A minibinder for a plasmid activator protein

The target was the plasmid replication, integration and excision activator from Streptosporangiaceae. Its binding site consisted mostly of loops rich in proline, glycine and hydrophobic residues, together with a few strand and helix positions.

Target sequence: MALQGPIPVTFAMVFPHGCYVVGEVEPVKDFDASAGGRFVQARDKQTGELVWQVAVMDGDPTLKPAQKTVAVKILAPVQPVPPAPMPGLPFTPVEFDGLTVTPYVNAAGRLAYSIKVREMHAPRTTAPTTQTASKAPAGKDAA

Starting binder, 63 residues: RNKRHLRKFKRMLKRKGVSKKLQKKFSSFFETALKKFPGLTDIRIEGMAFIFTDYAYEEYVAQ

Predicted structure:
């Protein structure tokens, strides 16, 4: 019997080699409520919060190409903003907080996991000291 | 040591067969990323090297 989600996990359990945001954070469509042709954003059934989605590349070198890019859902009241990208690259390293996974059987009949998170931020390189400075999306001049 | 990771990354790019222009470009990107994120573990840096190499190869074949 497969586990039923959501199952709380850590960032390191899901992305031990890290991950990299590719592209934009997009709202997730509620297909049932949007059937009338208007876009209605999905809400998480357990928290009621809006659901956003972003594609990330998984740094795990054992993954096949089709497995390398995964969608991560973000539960947040406003559109999350990724950290500033590295100059000259279309992707950026990120970390997530508040992760859960929900197992399911995909269209190919294989076990897959839906990943939901509460926060997205830059990798921590020093002790987190930016308390009230969580302000402007000022460039990436923080150490 | 960042130097060891950079040397390993350069070998990965060469083995992948991307152009010398892309090898130089992505070696510079990788070195910059190592400096920006000095607290990454070796496993995280290896993952970064894989991502950078994969992206460099995709750019190469798209030319």
């Amino acid at each position: 019997m497969a586990l039923q989600g959501p199952i709380p996990v850590t960032f390191a359990m899901v992305f031990p080699h890290g991950c990299y945001v590719v592209g934009e954070v997009e709202p997730v469509k509620d297909f049932d409520a949007s059937a009338g042709g208007r876009f209605v954003q999905a809400r998480d059934k357990q928290t009621g919060e809006l659901v956003w989605q972003v594609a990330v590349m998984d740094g795990d070198p054992t993954l096949k190409p089709a497995q390398k890019t995964v969608a991560v859902k973000i539960l947040a009241p406003v559109q999350p903003v990724p950290p500033a990208p590295m100059p000259g690259l279309p992707f950026t390293p990120v970390e997530f907080d508040g992760l859960t996974v929900t197992p399911y059987v995909n269209a190919a009949g294989r076990l897959a996991y839906s990943i939901k998170v509460r926060e997205m931020h830059a990798p921590r390189t020093t002790a987190p000291t930016t308390q009230t400075a969580s302000k402007a999306p000022a460039g990436k001049d923080a150490a | 040591r960042n130097k060891r990771h950079l040397r390993k990354f350069k070998r990965m790019l060469k083995r992948k067969g991307v152009s010398k222009k892309l090898q130089k470009k992505f070696s510079s990107f990788f070195e910059t990323a190592l400096k920006k994120f000095p607290g990454l573990t070796d496993i995280r840096i290896e993952g970064m090297a894989f991502i950078f190499t994969d992206y460099a190869y995709e750019e190469y074949v798209a030319q």

The binder's third helix supplied most of the starting interface, assisted by its second helix and the loop between them. All structures were predicted, and every binding outcome was computed from them rather than measured. Each candidate was made from, and compared with, the best design so far, called the parent.

1. The call for Y55I was a large drop in predicted binding. In the binder's third helix, Tyr55 had lain against target Leu89, Pro90 and Phe91. Isoleucine lost Leu89, suggesting that a broad ring covered this loop better. Target Met86 also exchanged binder Phe52 for Thr32 and Ala33.

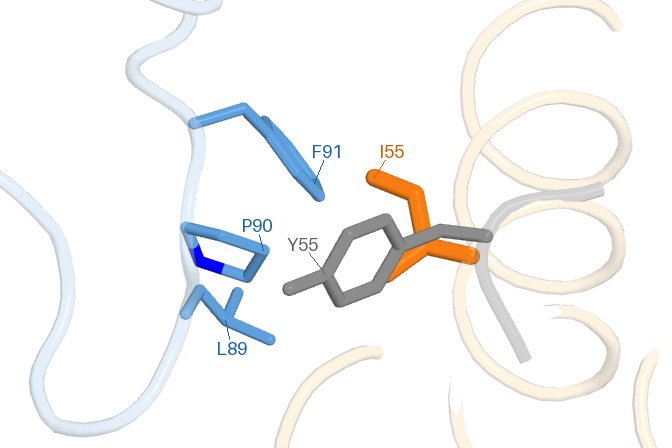
Y55I beside target Leu89, Pro90 and Phe91, with the old side chain gray, the new one orange and target residues blue. In every panel, a dashed line is a polar contact in that particular model; a bond that most other predictions lack is treated as absent in the text.

2. I51L was expected to weaken binding. From the third helix, binder Ile51 had reached target Tyr20, Met57, Gly59 and Phe91, whereas leucine kept only Tyr20. Since the side chains are isomers, the position of the branch probably mattered.

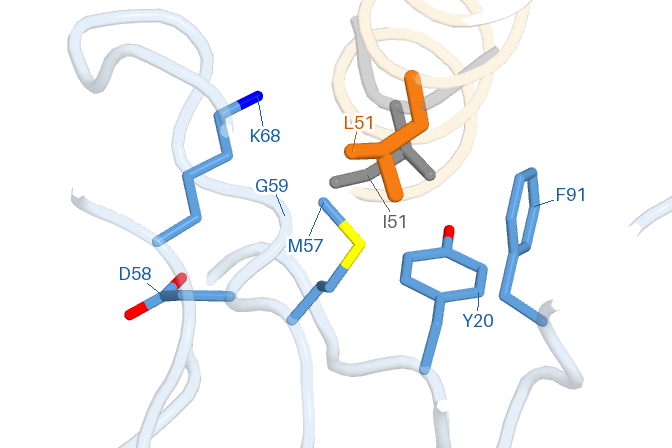
I51L with target Tyr20, Met57, Gly59 and Phe91.

3. A33V left a weaker binder in the prediction. In the second helix, valine turned a glancing contact with target Met86 into a full one, but binder Phe52 lost Met86, and binder Phe26 and Tyr55 lost target Leu89. The added bulk may have displaced these neighbours.

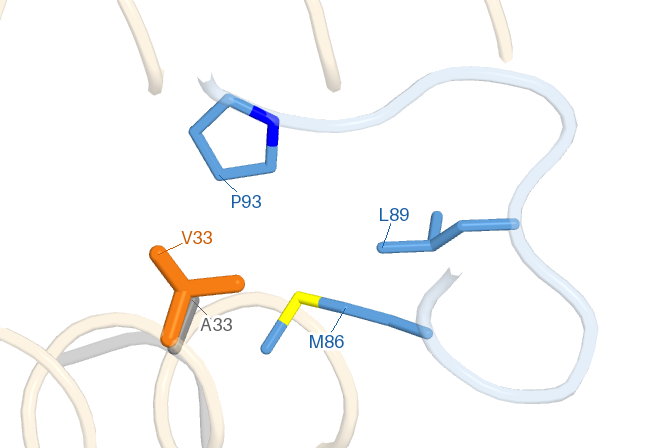
A33V with target Met86, Leu89 and Pro93.

4. The binder bearing F52H was predicted to stick far worse than the parent. Its third-helix Phe52 had nestled among target Met86, Leu89 and Phe91, and the candidate could not be placed reliably. A polar imidazole was presumably a poor match for that hydrophobic patch.

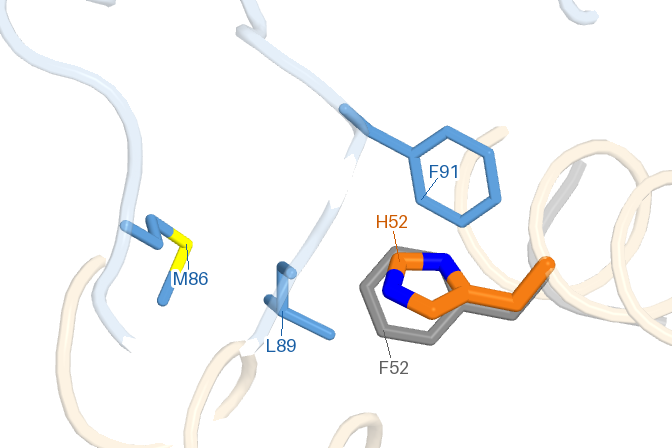
F52H with target Met86, Leu89 and Phe91.

5. Computed binding for R44Q+F50R was much weaker. In the third helix, binder Arg44 had rested on target His17 and Gly18 and formed a salt bridge with Glu95, while binder Phe50 had met target Asp60, Pro61 and Lys68. No dependable complex emerged, and the mutations' effects could not be separated.

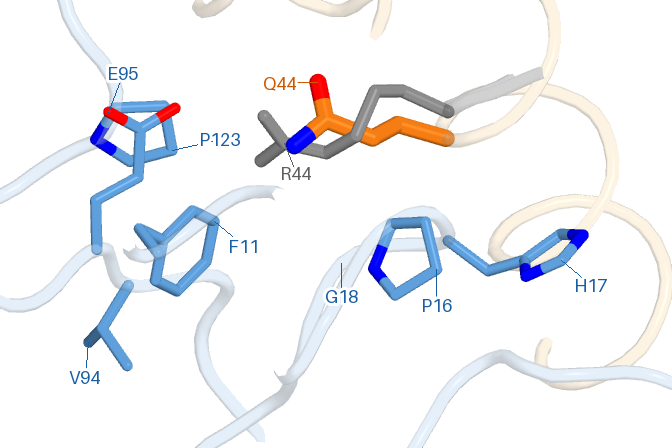
R44Q with target His17, Gly18 and Glu95.

6. K36E+R44Q left the modelled hold on the target far looser. Binder Lys36, in the second helix, had lacked a steady partner, so removal of the binder's Arg44 salt bridge was the likelier cause. The candidate's placement was too uncertain to confirm this.

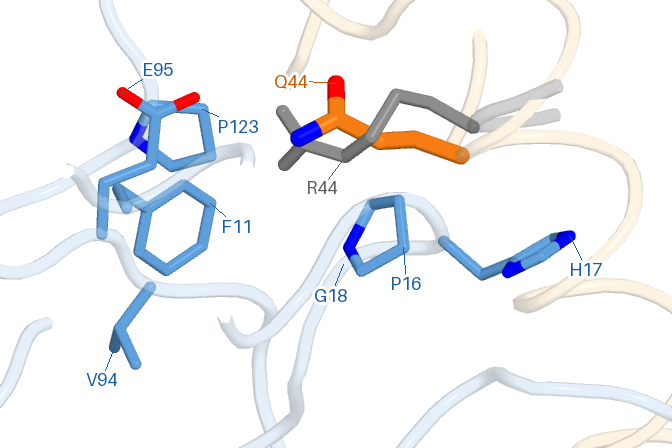
R44Q, from K36E+R44Q, near target Pro16, His17 and Glu95.

7. For R44Y, the call was sharply lower predicted binding. No trustworthy arrangement was found, and this time the loss belonged to binder position 44 alone. Tyrosine offers a packing surface but no positive charge, which pointed to the pairing with target Glu95 as important.

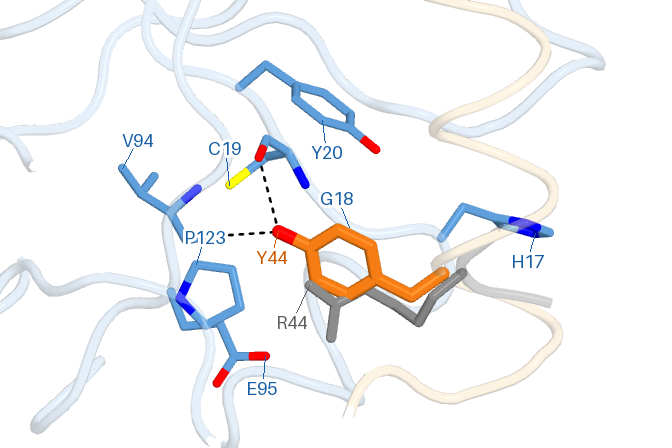
R44Y with target His17, Gly18, Tyr20 and Glu95.

8. The expectation for K36I was weaker binding. Unlike the unpartnered lysine, isoleucine brushed target Thr125, while binder Tyr55 traded target Leu89 for Met57. That shift may have contributed, but the local contacts did not explain the decline.

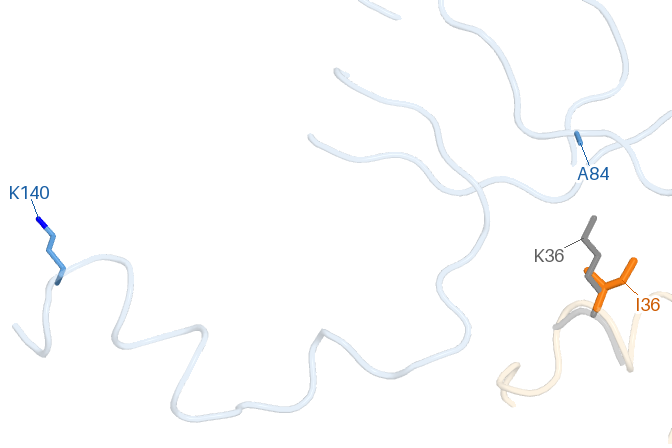
K36I with target Ala84 and Lys140.

9. G47L made a far weaker predicted binder. Its third-helix Gly47 had just grazed target His17, Tyr20 and Gly59, and with leucine no convincing complex formed. The absence of a side chain probably let the helix approach closely.

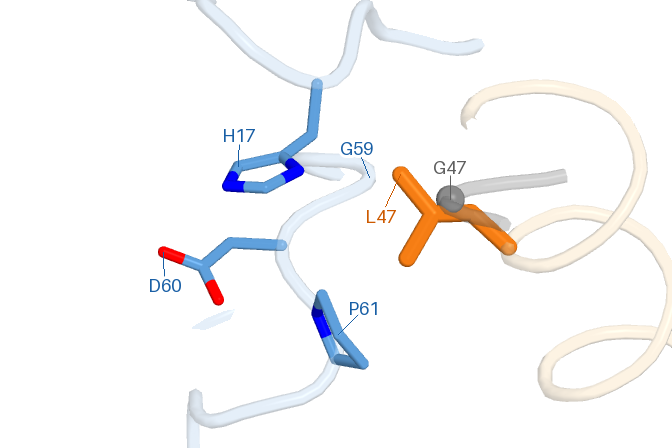
G47L with target His17, Gly59, Asp60 and Pro61.

10. The binder bearing F50N was predicted to stick better than the parent. Asparagine gave up the ring's contacts with target Asp60 and Lys68, kept Pro61 and formed a hydrogen bond to the Gly59 backbone. A small amide apparently suited this partly polar surface. The candidate became the parent.

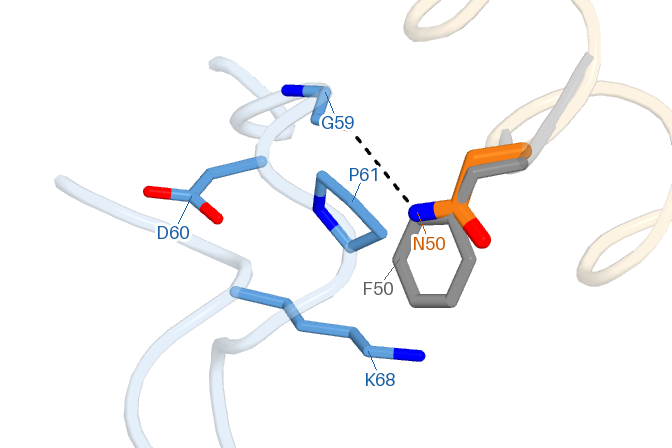
F50N with target Gly59, Asp60, Pro61 and Lys68.

11. Computed binding for K36N was essentially unaltered. Neither lysine nor asparagine engaged the target consistently, which fitted a neutral exchange of polar residues. The parent kept its lysine.

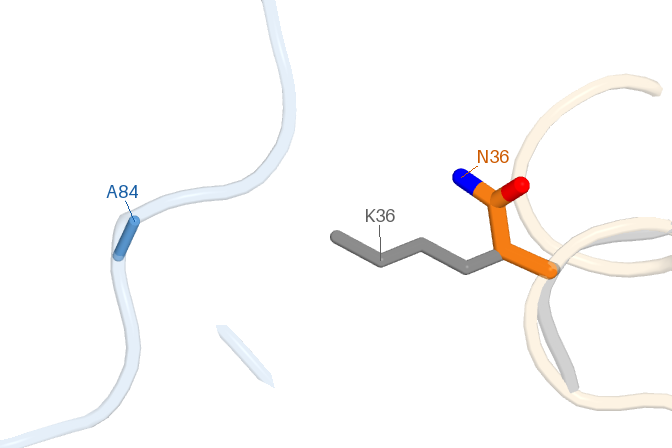
K36N with target Ala84.

12. P38D left the predicted hold about as it was. In the binder's loop, proline had skimmed target Thr125, and aspartate skimmed Thr126 as well. Binder Phe37 gained target Met86 without evident benefit, and the mutation was not retained.

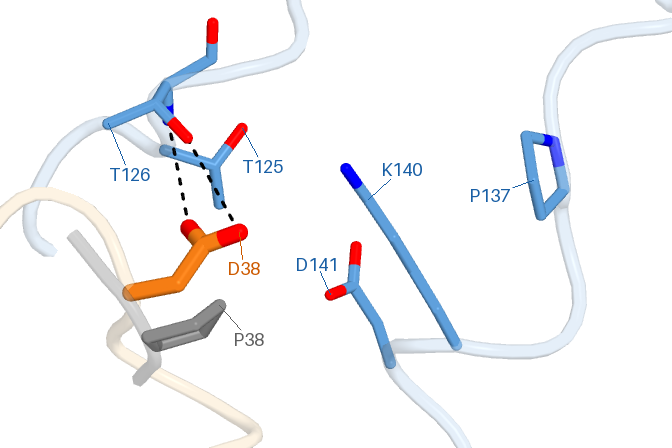
P38D with target Thr125, Thr126 and Lys140.

13. The call for F29L was a rise in predicted binding. Binder Phe29, in the second helix, had covered target Gly88 and Leu89, whereas leucine met only Leu89. The smaller side chain may have fitted more easily, although the contacts alone did not explain the gain. F29L joined F50N in the parent.

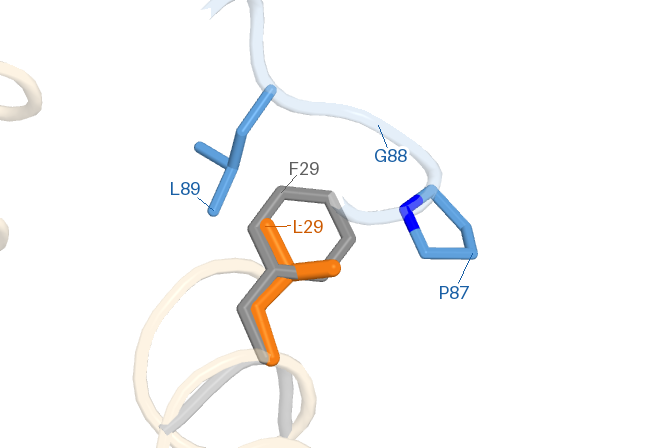
F29L with target Pro87, Gly88 and Leu89.

14. F37Y+I51L was expected to weaken binding greatly. In the binder's loop, Tyr37 kept target Pro93 and Pro123 and added Met86. Binder Leu51, however, lost target Gly59, Lys68 and Phe91, and the hydrogen bond from binder Asn50 disappeared. I51L was the likelier cause, having been unfavorable alone.

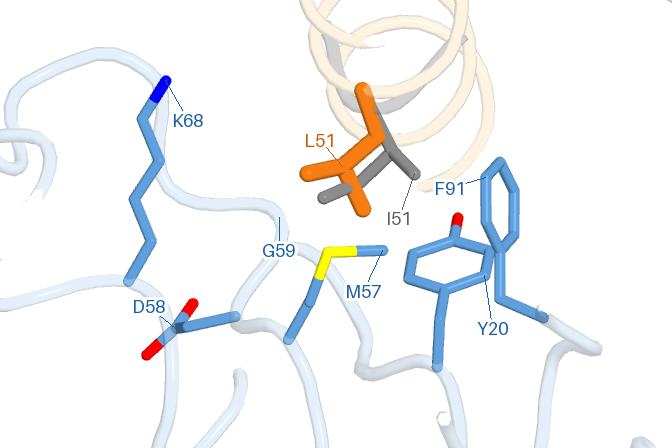
I51L, from F37Y+I51L, with target Tyr20, Met57, Gly59, Lys68 and Phe91.

15. R44Q+N50R left a much weaker binder in the model. Binder Gln44 kept target His17 and made a backbone hydrogen bond to Tyr20, but lost Gly18 and Glu95. Binder Arg50 still touched target Pro61 but no longer bonded to Gly59. Either mutation could have contributed by removing a polar anchor.

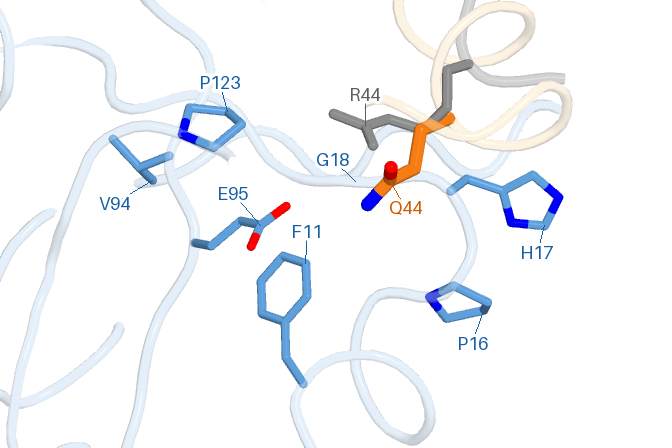
R44Q, from R44Q+N50R, with target His17, Gly18 and Glu95.

16. R44Q+I51L left the computed hold far looser than the parent's. Binder Gln44 hydrogen-bonded to target Glu95 and, through the backbone, to Tyr20, but could not form the salt bridge. Binder Leu51 lost target Gly59 and Lys68, and binder Asn50 again lost its hydrogen bond. The new bonds apparently did not offset the combined losses.

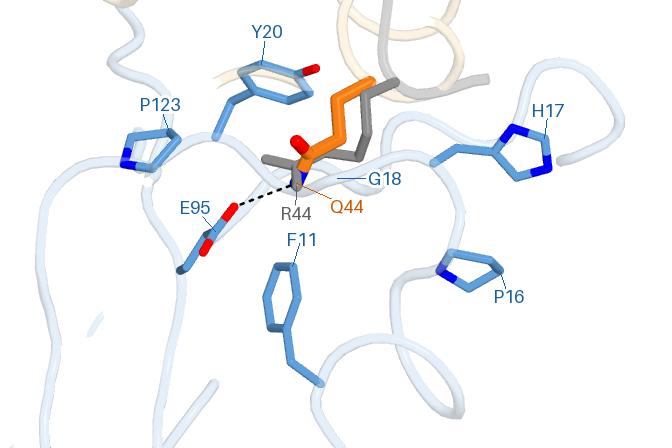
R44Q, from R44Q+I51L, with target His17, Gly18, Tyr20 and Glu95.

17. Computed binding for F37Y+I43T was tighter. Binder Tyr37 kept target Pro93 and Pro123 and reached Thr125, which binder Pro38 now also engaged. In the third helix, binder Thr43 kept target His17 but released Pro16. Binder Phe26 lost target Leu89, and binder Met48 lost a backbone hydrogen bond to target Tyr20. Closer contact between the loops may have outweighed these losses, though neither mutation was tested alone. Both were kept.

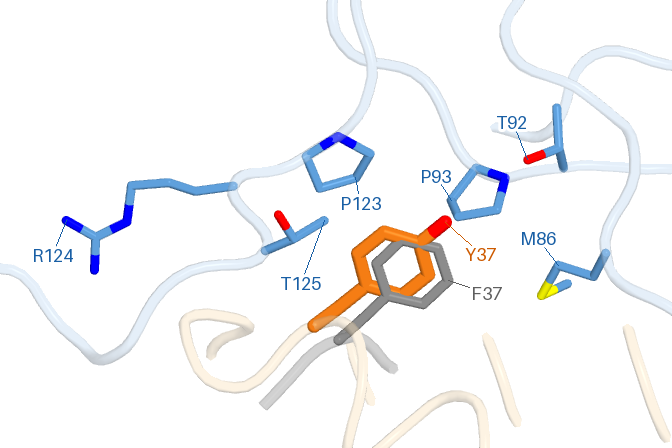
F37Y with target Pro93, Pro123 and Thr125.

The best design overall carried F29L+F37Y+I43T+F50N. It was predicted to bind far better than the starting binder, and its interface was modelled with confidence.

Final binder: RNKRHLRKFKRMLKRKGVSKKLQKKFSSLFETALKKYPGLTDTRIEGMANIFTDYAYEEYVAQ

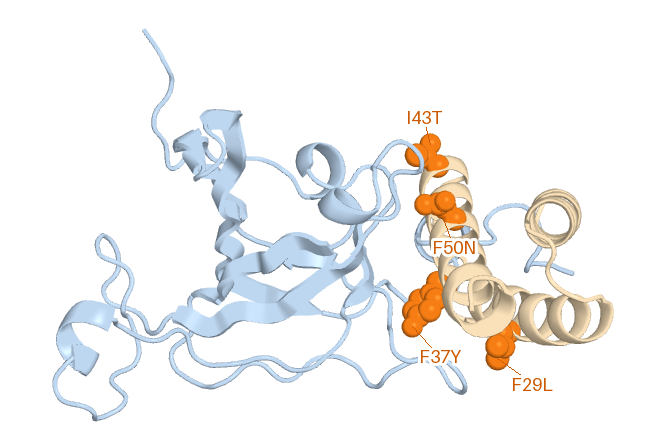
The final complex, with the target pale blue, the binder pale orange and the side chains changed by F29L+F37Y+I43T+F50N as orange spheres.

The predictions favored a binder whose third helix carried the interface: a positive Arg44 for target Glu95, a minimal Gly47 for close approach, and a β-branched Ile51 for target Tyr20, Met57, Gly59 and Phe91. Aromatic binder Phe52 and Tyr55 suited the target's hydrophobic loop from Met86 to Phe91, and the amide of binder Asn50 suited the backbone of target Gly59. Binder Met48 against target Tyr20, and the salt bridge from binder Asp54 to target Lys68, were present but never varied.

Around this core, the predictions favored leucine at binder position 29 and tyrosine at 37 together with threonine at 43. They disfavored removing the charge at 44, adding bulk at 33 or 47, and placing isoleucine at 36 or 55, histidine at 52, or even the closely related leucine at 51.